A nanobody against an acyl carrier protein

The binder covers a mostly helical surface on an acyl carrier protein from Actinomycetes, where charged side chains lie among hydrophobic ones. Every effect on binding described here comes from computation rather than experiment, as does every structure.

Target sequence: MSVPVRPQHEAHLEVTVSIPDIDVPLRDDIRAVVADILEIDAADIGWTTGFRGEHGADSLTAIEILSALERRFGITIDQDLLSTMTDLSNTYAVIVEAVGKR

Starting nanobody: QVQLQESGGGLVQAGGSLRLSCAVSGITVSNADMYWYRQAPGKQRELVAIITPRGITGYADSAKGRFTISRDNTKNTVYLQMDNLKPEDTAVYYCNAKYRGVNYWGQGTQVTVSS

Backbone model:
Amino acid sequence: MSVPVRPQHEAHLEVTVSIPDIDVPLRDDIRAVVADILEIDAADIGWTTGFRGEHGADSLTAIEILSALERRFGITIDQDLLSTMTDLSNTYAVIVEAVGKR
Amino acid sequence: QVQLQESGGGLVQAGGSLRLSCAVSGITVSNADMYWYRQAPGKQRELVAIITPRGITGYADSAKGRFTISRDNTKNTVYLQMDNLKPEDTAVYYCNAKYRGVNYWGQGTQVTVSS
Repeated sequence: MSVPVRPQHEAHLEVTVSIPDIDVPLRDDIRAVVADILEIDAADIGWTTGFRGEHGADSLTAIEILSALERRFGITIDQDLLSTMTDLSNTYAVIVEAVGKR
Repeated sequence: QVQLQESGGGLVQAGGSLRLSCAVSGITVSNADMYWYRQAPGKQRELVAIITPRGITGYADSAKGRFTISRDNTKNTVYLQMDNLKPEDTAVYYCNAKYRGVNYWGQGTQVTVSS
């Protein structure tokens, strides 16, 4: 699994750098948990769209998301990481790391 | 069957303190996300505080520094200590448990803060 680091800008060629799809079920699970907490449709959450700015999340919402993800995946997330869990992309990275440590 | 019962509300002068209790039966409080919500007349219900199964706590901006959520696992009870109360804290306060995908609600306790 890797984080996308190569932005796409070429128009003529189908040169696309995409997030490796090594765990589509994991990404879908994270999105569903977050959507449930935010009380919105999962399809309405963009991968890099900020929870606080775009979806009205506050610090309580962040703690809810952390707790729900801990239960869903059977992991412990360091609460110092709450400030980094600002969108789905960053949250996914946190979950992957936590799953690796268990 | 799951039951949540709030108590400890009442009338208090601004600047005063109250401690709300939520006695829980049918589930173990340390296995659930436990919440305090409040609803003032004519307003939407708002989340005030959370305590997670691991004991992580969080607060709405309006409550930070003044309210403290805690629990006593031996009594299966959750508390909300409310200090430096303001008239805008006047509301019905509800205890809520989220356990295995289900929300359980208490009946609420009235808090009235007079100026």

Residues are numbered sequentially along each chain, not by an antibody scheme. Substitutions are always in the binder, and each candidate is built from and compared with the reference, the best design so far.

1. In the binder's CDR2 loop, Arg54 forms a salt bridge with target Glu70, hydrogen-bonds to the Ile77 backbone and rests against Thr76, while Tyr59 grazes target Ser59 and Leu60. Does changing arginine 54 to tryptophan and tyrosine 59 to serine improve affinity? No, predicted affinity is far poorer. No reliable bound arrangement emerges. Losing arginine's charge may matter, but the two substitutions cannot be separated.

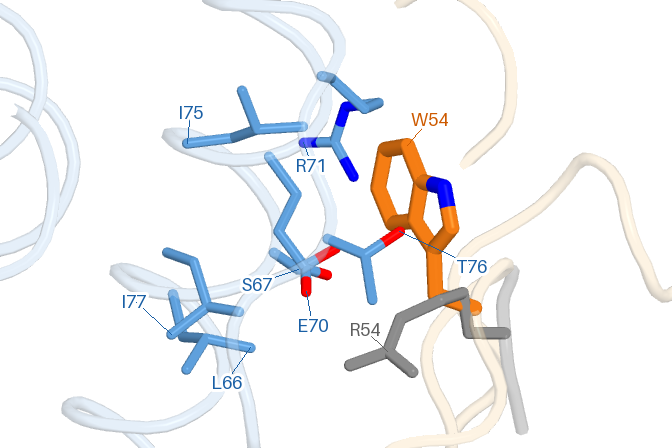
Arginine 54 to tryptophan near target Glu70, Thr76 and Ile77, with the old side chain gray, the new one orange and target residues blue. These views use one predicted model apiece and draw its polar contacts as dashes; only those that persist from model to model count as bonds in the text.

2. Binder Arg54 pairs with target Glu70, and binder Ile56 leans on target Gln79. Could arginine 54 to lysine with isoleucine 56 to tryptophan tighten the hold? No, the modelled hold is much looser. The complex again cannot be placed with confidence. Lysine keeps the charge but may miss arginine's hydrogen bonding, or tryptophan may be too bulky.

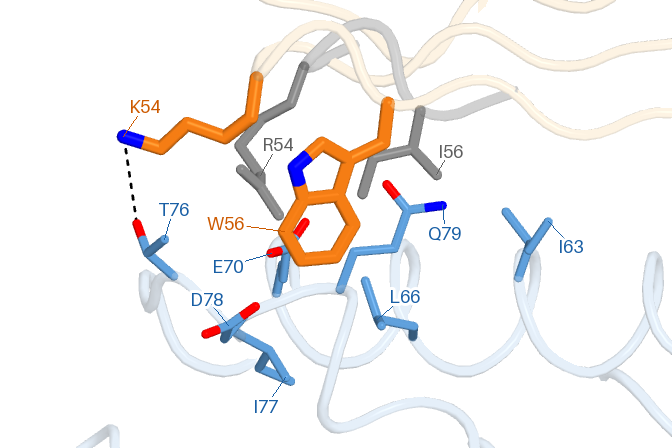
Arginine 54 to lysine and isoleucine 56 to tryptophan, with target Ile63, Glu70, Ile77 and Gln79.

3. Thr57 in CDR2 only brushes target Ile63. With threonine 57 to leucine, is binding stronger or weaker? Neither; it is predicted to be about equal. Leucine makes the same glancing contact, so its extra hydrophobic surface probably goes unused.

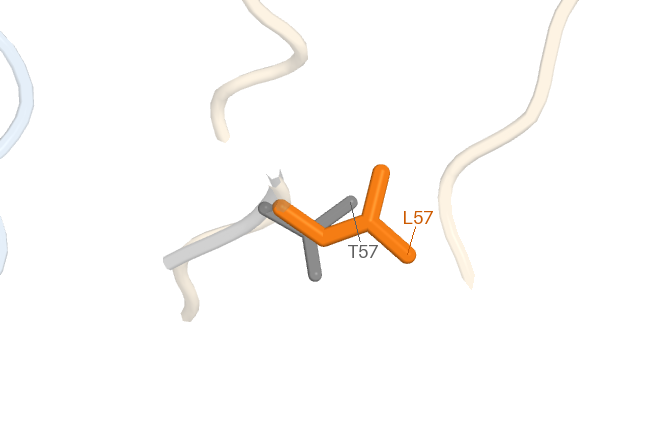
Threonine 57 to leucine, with no target residue near enough to draw.

4. In CDR3, Lys98 sits at the edge of target Asp36, Ile37 and Glu64, and Asn103 has no lasting contact. Suppose we change lysine 98 to arginine and asparagine 103 to arginine: is this a poorer binder? No, a far better one by prediction, and it becomes the reference. Arg98 forms a salt bridge with target Asp36 and packs against Ile37, while Arg103 pairs with target Glu64. Long, positive side chains seem well matched to this acidic patch, though either could supply most of the gain.

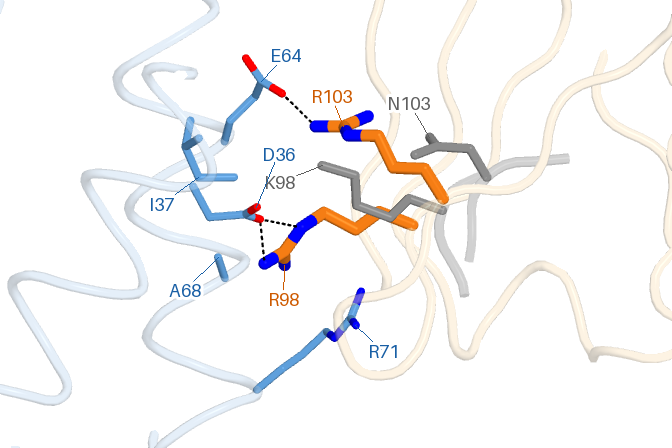
Lysine 98 and asparagine 103 to arginine, with target Asp36, Ile37 and Glu64.

5. Ile50 in CDR2 lies against target Ile63 and Glu64, and binder Arg98 engages target Asp36 and Ile37. Is isoleucine 50 to proline with arginine 98 to glycine deleterious? Yes, severely so in the model. Pro50 touches target Leu60 instead, Gly98 makes no stable contact, and binder Tyr35 loses its hydrogen bond to target Glu64. The lost packing and salt bridge probably both count.

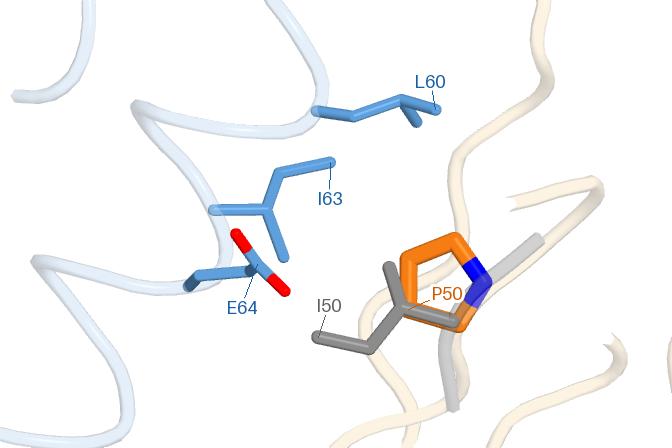
Isoleucine 50 to proline, with target Leu60, Ile63 and Glu64.

6. Tyr35 in CDR1 both packs against target Glu64 and hydrogen-bonds to it. Assume we change tyrosine 35 to methionine: is binding predicted to drop? No, it is predicted to rise, and this candidate becomes the reference. Met35 keeps the packing without the hydrogen bond. A flexible side chain may fit better now that binder Arg103 also pairs with that glutamate, although the contacts alone do not explain the gain.

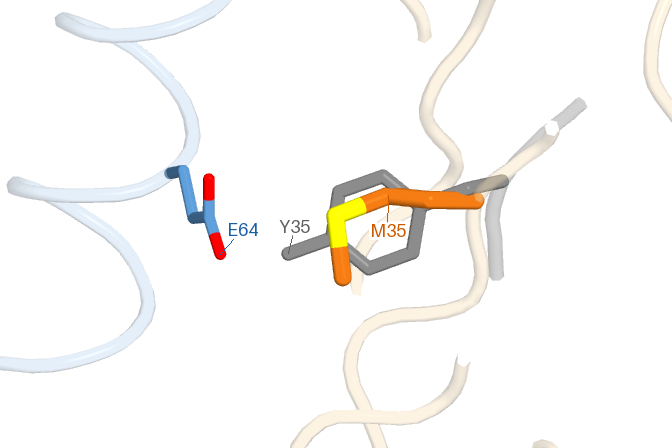
Tyrosine 35 to methionine beside target Glu64.

7. Pro53 in CDR2 rests on target Arg71, and binder Arg54 links to target Glu70 and Ile77. Does proline 53 to isoleucine with arginine 54 to alanine give better affinity? No, computed affinity is poorer. Ile53 still meets target Arg71, but Ala54 holds on to nothing, and binder Ile56 loses the contact it has with target Ile63 in the reference. The missing arginine is the likelier cause.

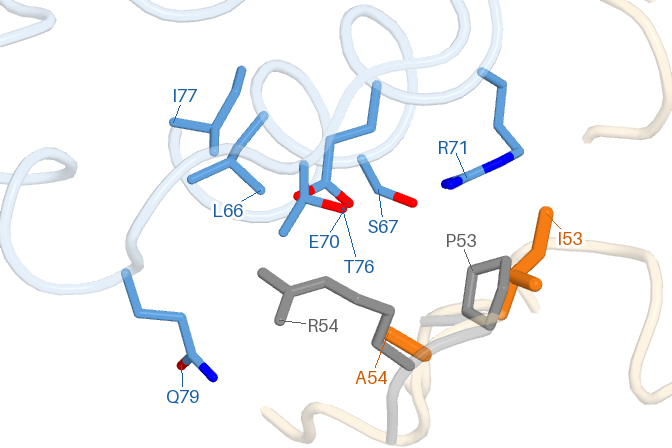
Proline 53 to isoleucine and arginine 54 to alanine, with target Glu70, Arg71 and Ile77.

8. Val102 in CDR3 has no consistent contact with the target. Could valine 102 to methionine give a tighter hold? No, the expected hold stays similar. Methionine finds no regular partner either, which suggests this position contributes little to the interface.

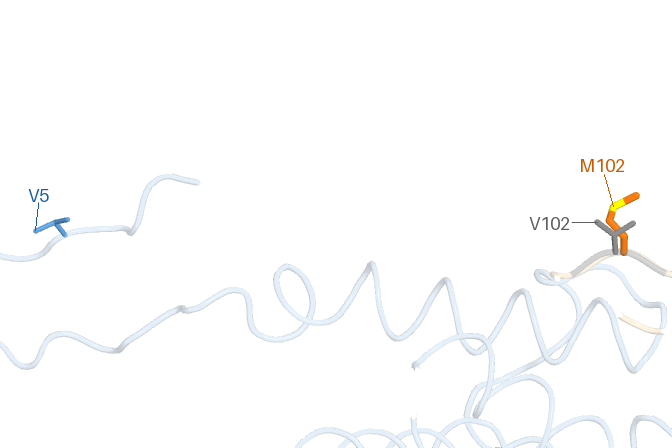
Valine 102 to methionine, with target Val5.

9. Binder Ile56 nestles against target Ile63 and Gln79. Does isoleucine 56 to methionine make binding stronger or weaker? Neither; the prediction is about level. Methionine keeps both contacts, so the site appears to accept another hydrophobic side chain of similar size.

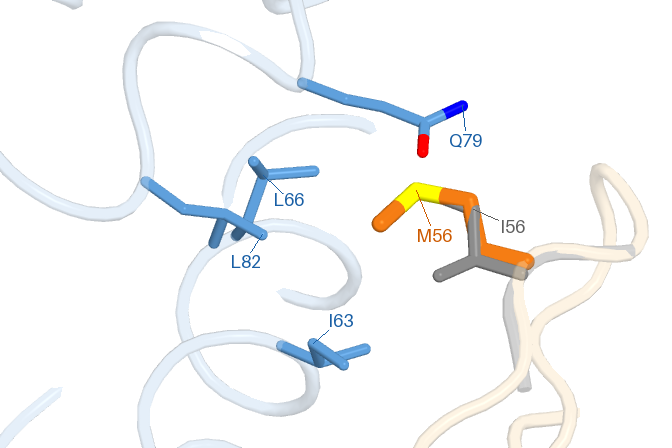
Isoleucine 56 to methionine, with target Ile63 and Gln79.

10. Binder Tyr59 skims target Ser59 and Leu60, and Gly101 in CDR3 just reaches target Asp36. Suppose we change tyrosine 59 to tryptophan and glycine 101 to tyrosine: is this a poorer binder? Yes, it is predicted to be poorer. Trp59 makes the same faint contacts, and Tyr101 merely grazes target Arg72. Neither ring gains real packing, and replacing glycine may strain the loop.

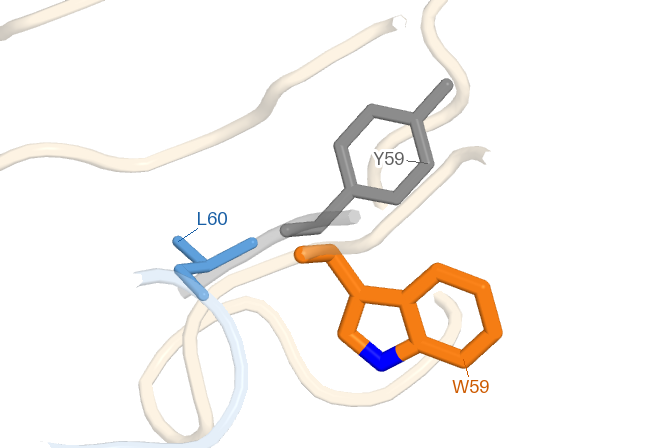
Tyrosine 59 to tryptophan near target Leu60.

11. Binder Pro53 sits against target Arg71, and binder Arg54 bridges to target Glu70. Is proline 53 to aspartate with arginine 54 to glutamine deleterious? Yes, the computed loss is large. Asp53 gains a salt bridge with target Arg71, but Gln54 only brushes that residue and loses all of arginine's contacts. Binder Ile50 picks up target Leu60 while binder Ile56 leaves target Ile63. The new charge pair apparently cannot make up for what is lost.

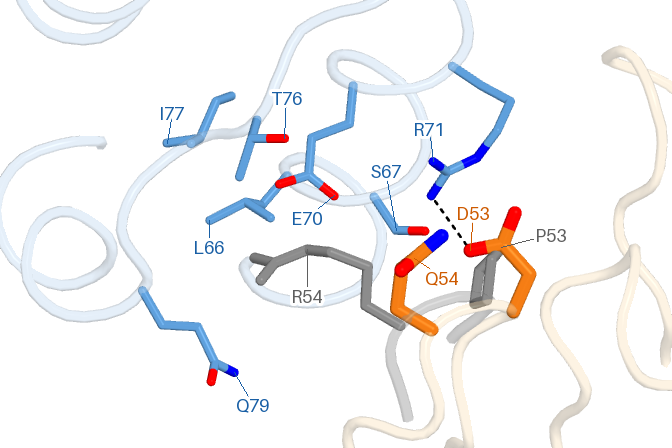
Proline 53 to aspartate and arginine 54 to glutamine, with target Glu70, Arg71 and Ile77.

12. Binder Met35 packs against target Glu64, and binder Arg98 contacts target Asp36 and Ile37. Assume we revert methionine 35 to tyrosine and arginine 98 to lysine: is binding predicted to drop? Yes, it is. Tyr35 regains its hydrogen bond, and Lys98 keeps the salt bridge but not the Ile37 contact. Binder Ile50 also parts from target Glu64, and binder Pro53 from target Arg71. Snug packing may matter more here than an extra hydrogen bond.

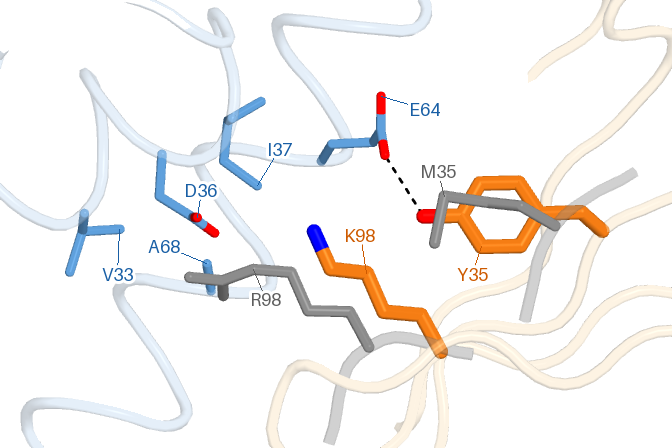
Methionine 35 to tyrosine and arginine 98 to lysine, with target Asp36, Ile37 and Glu64.

13. Thr52 in CDR2 rests on target Ser67, and binder Arg103 pairs with target Glu64. Does threonine 52 to valine with arginine 103 to asparagine improve affinity? No, modelled affinity is poorer. Valine, similar in shape to threonine, keeps its contact, whereas Asn103 has no steady partner. That points to the lost salt bridge without proving it responsible.

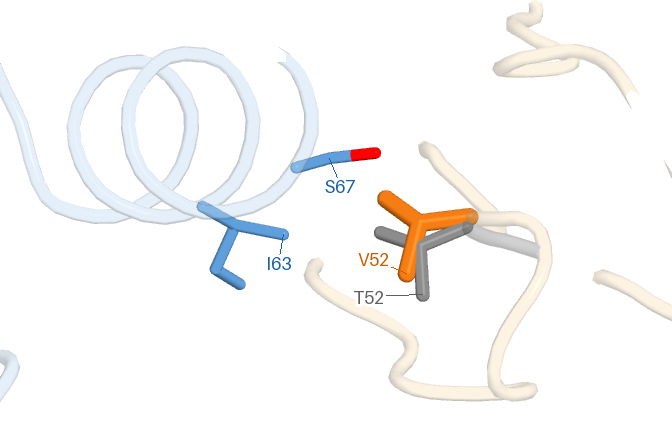
Threonine 52 to valine, with target Ile63 and Ser67.

14. Binder Arg54 offsets the charge of target Glu70, while binder Tyr59 lightly touches target Ser59 and Leu60. Could arginine 54 to glutamate with tyrosine 59 to phenylalanine tighten the hold? No, the predicted hold is looser. Glu54 forms a salt bridge with target Arg71 but sits near the like-charged Glu70, and repulsion is a plausible cost. Phe59 only grazes target Leu60, which binder Ile50 now packs against, and binder Ile56 loses target Ile63.

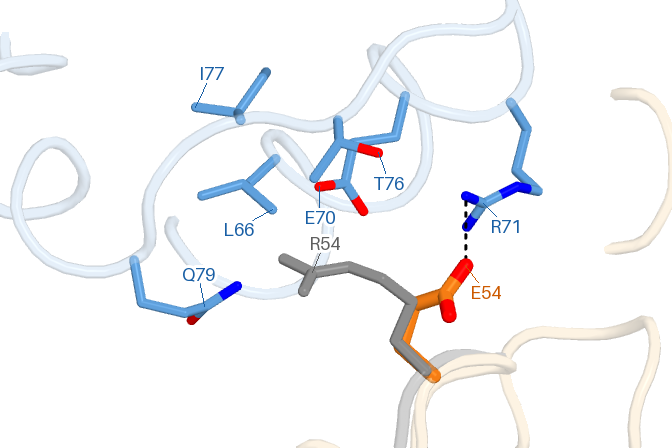
Arginine 54 to glutamate, with target Glu70, Arg71 and Ile77.

15. Binder Ile50 meets target Ile63 and Glu64, and binder Ile56 meets target Ile63 and Gln79. With isoleucine 50 to phenylalanine and isoleucine 56 to valine, is binding stronger or weaker? Far weaker, according to the computation. No dependable complex is found, leaving no contacts to inspect. A rigid ring at position 50 may crowd the target helix.

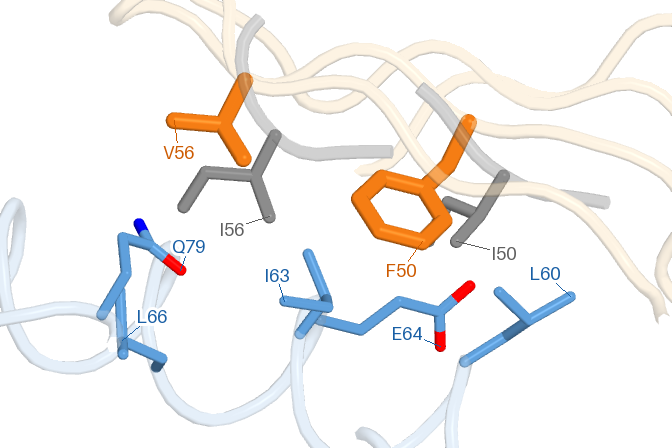
Isoleucine 50 to phenylalanine and isoleucine 56 to valine, with target Leu60, Ile63, Glu64 and Gln79.

16. Binder Ile56 touches target Ile63 and Gln79, and binder Tyr59 lies on the fringe of target Ser59 and Leu60. Suppose we change isoleucine 56 to valine and tyrosine 59 to isoleucine: is this a poorer binder? No, it is predicted to be better, and it becomes the reference. Val56 keeps only Gln79 and Ile59 just brushes Leu60, so the contacts do not explain the gain. Valine's presence here does suggest that Phe50 was the problem in candidate 15.

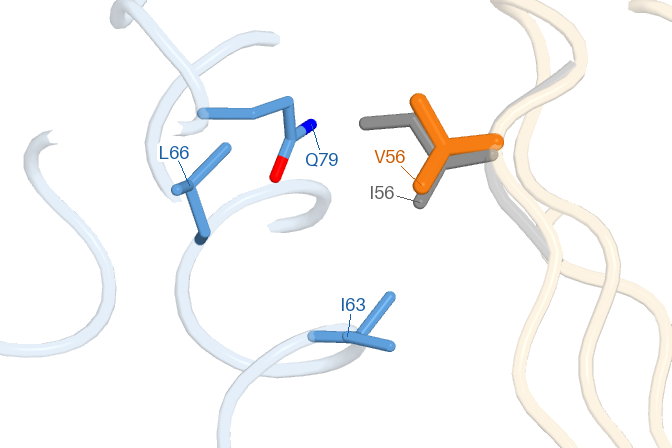
Isoleucine 56 to valine, with target Ile63, Leu66 and Gln79.

Candidate 16 is the best design overall, carrying Met35, Val56, Ile59, Arg98 and Arg103. It is predicted to bind far better than the starting nanobody, and its interface is modelled with confidence.

Final nanobody: QVQLQESGGGLVQAGGSLRLSCAVSGITVSNADMMWYRQAPGKQRELVAIITPRGVTGIADSAKGRFTISRDNTKNTVYLQMDNLKPEDTAVYYCNARYRGVRYWGQGTQVTVSS

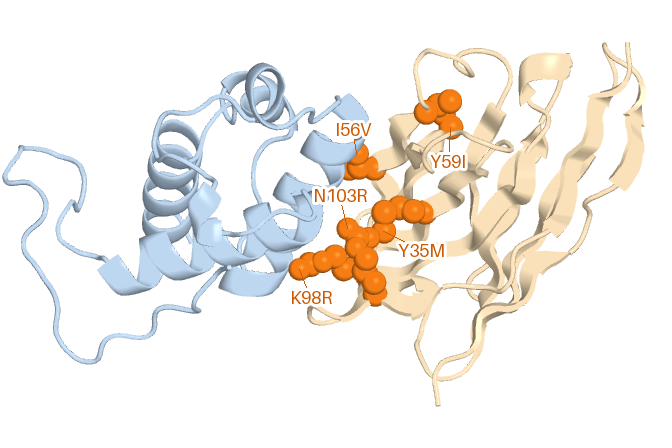
The final complex, with the target pale blue, the binder pale orange and side chains that differ from the start as orange spheres.

The predictions favor a binder that meets this target's acidic residues with arginines: position 54 for target Glu70 and the Ile77 backbone, 98 for target Asp36 and Ile37, and 103 for target Glu64. Every candidate that gives up one of them fares worse, though always alongside a second substitution.

Between these anchors, the models favor moderately sized hydrophobic side chains: Met35 on target Glu64, Ile50 on target Ile63 and Glu64, and Val56 on target Gln79, with isoleucine at peripheral position 59. Unchanged binder residues complete the surface, with Asp33 and Thr52 at target Ser67, Leu47 at target Leu60 and Pro53 at target Arg71. The predictions argue against a ring or proline at 50, a negative charge facing target Glu70, and extra aromatic bulk at the edges, while the hydrophobic substitutions tried at 57 and 102 bring no expected benefit.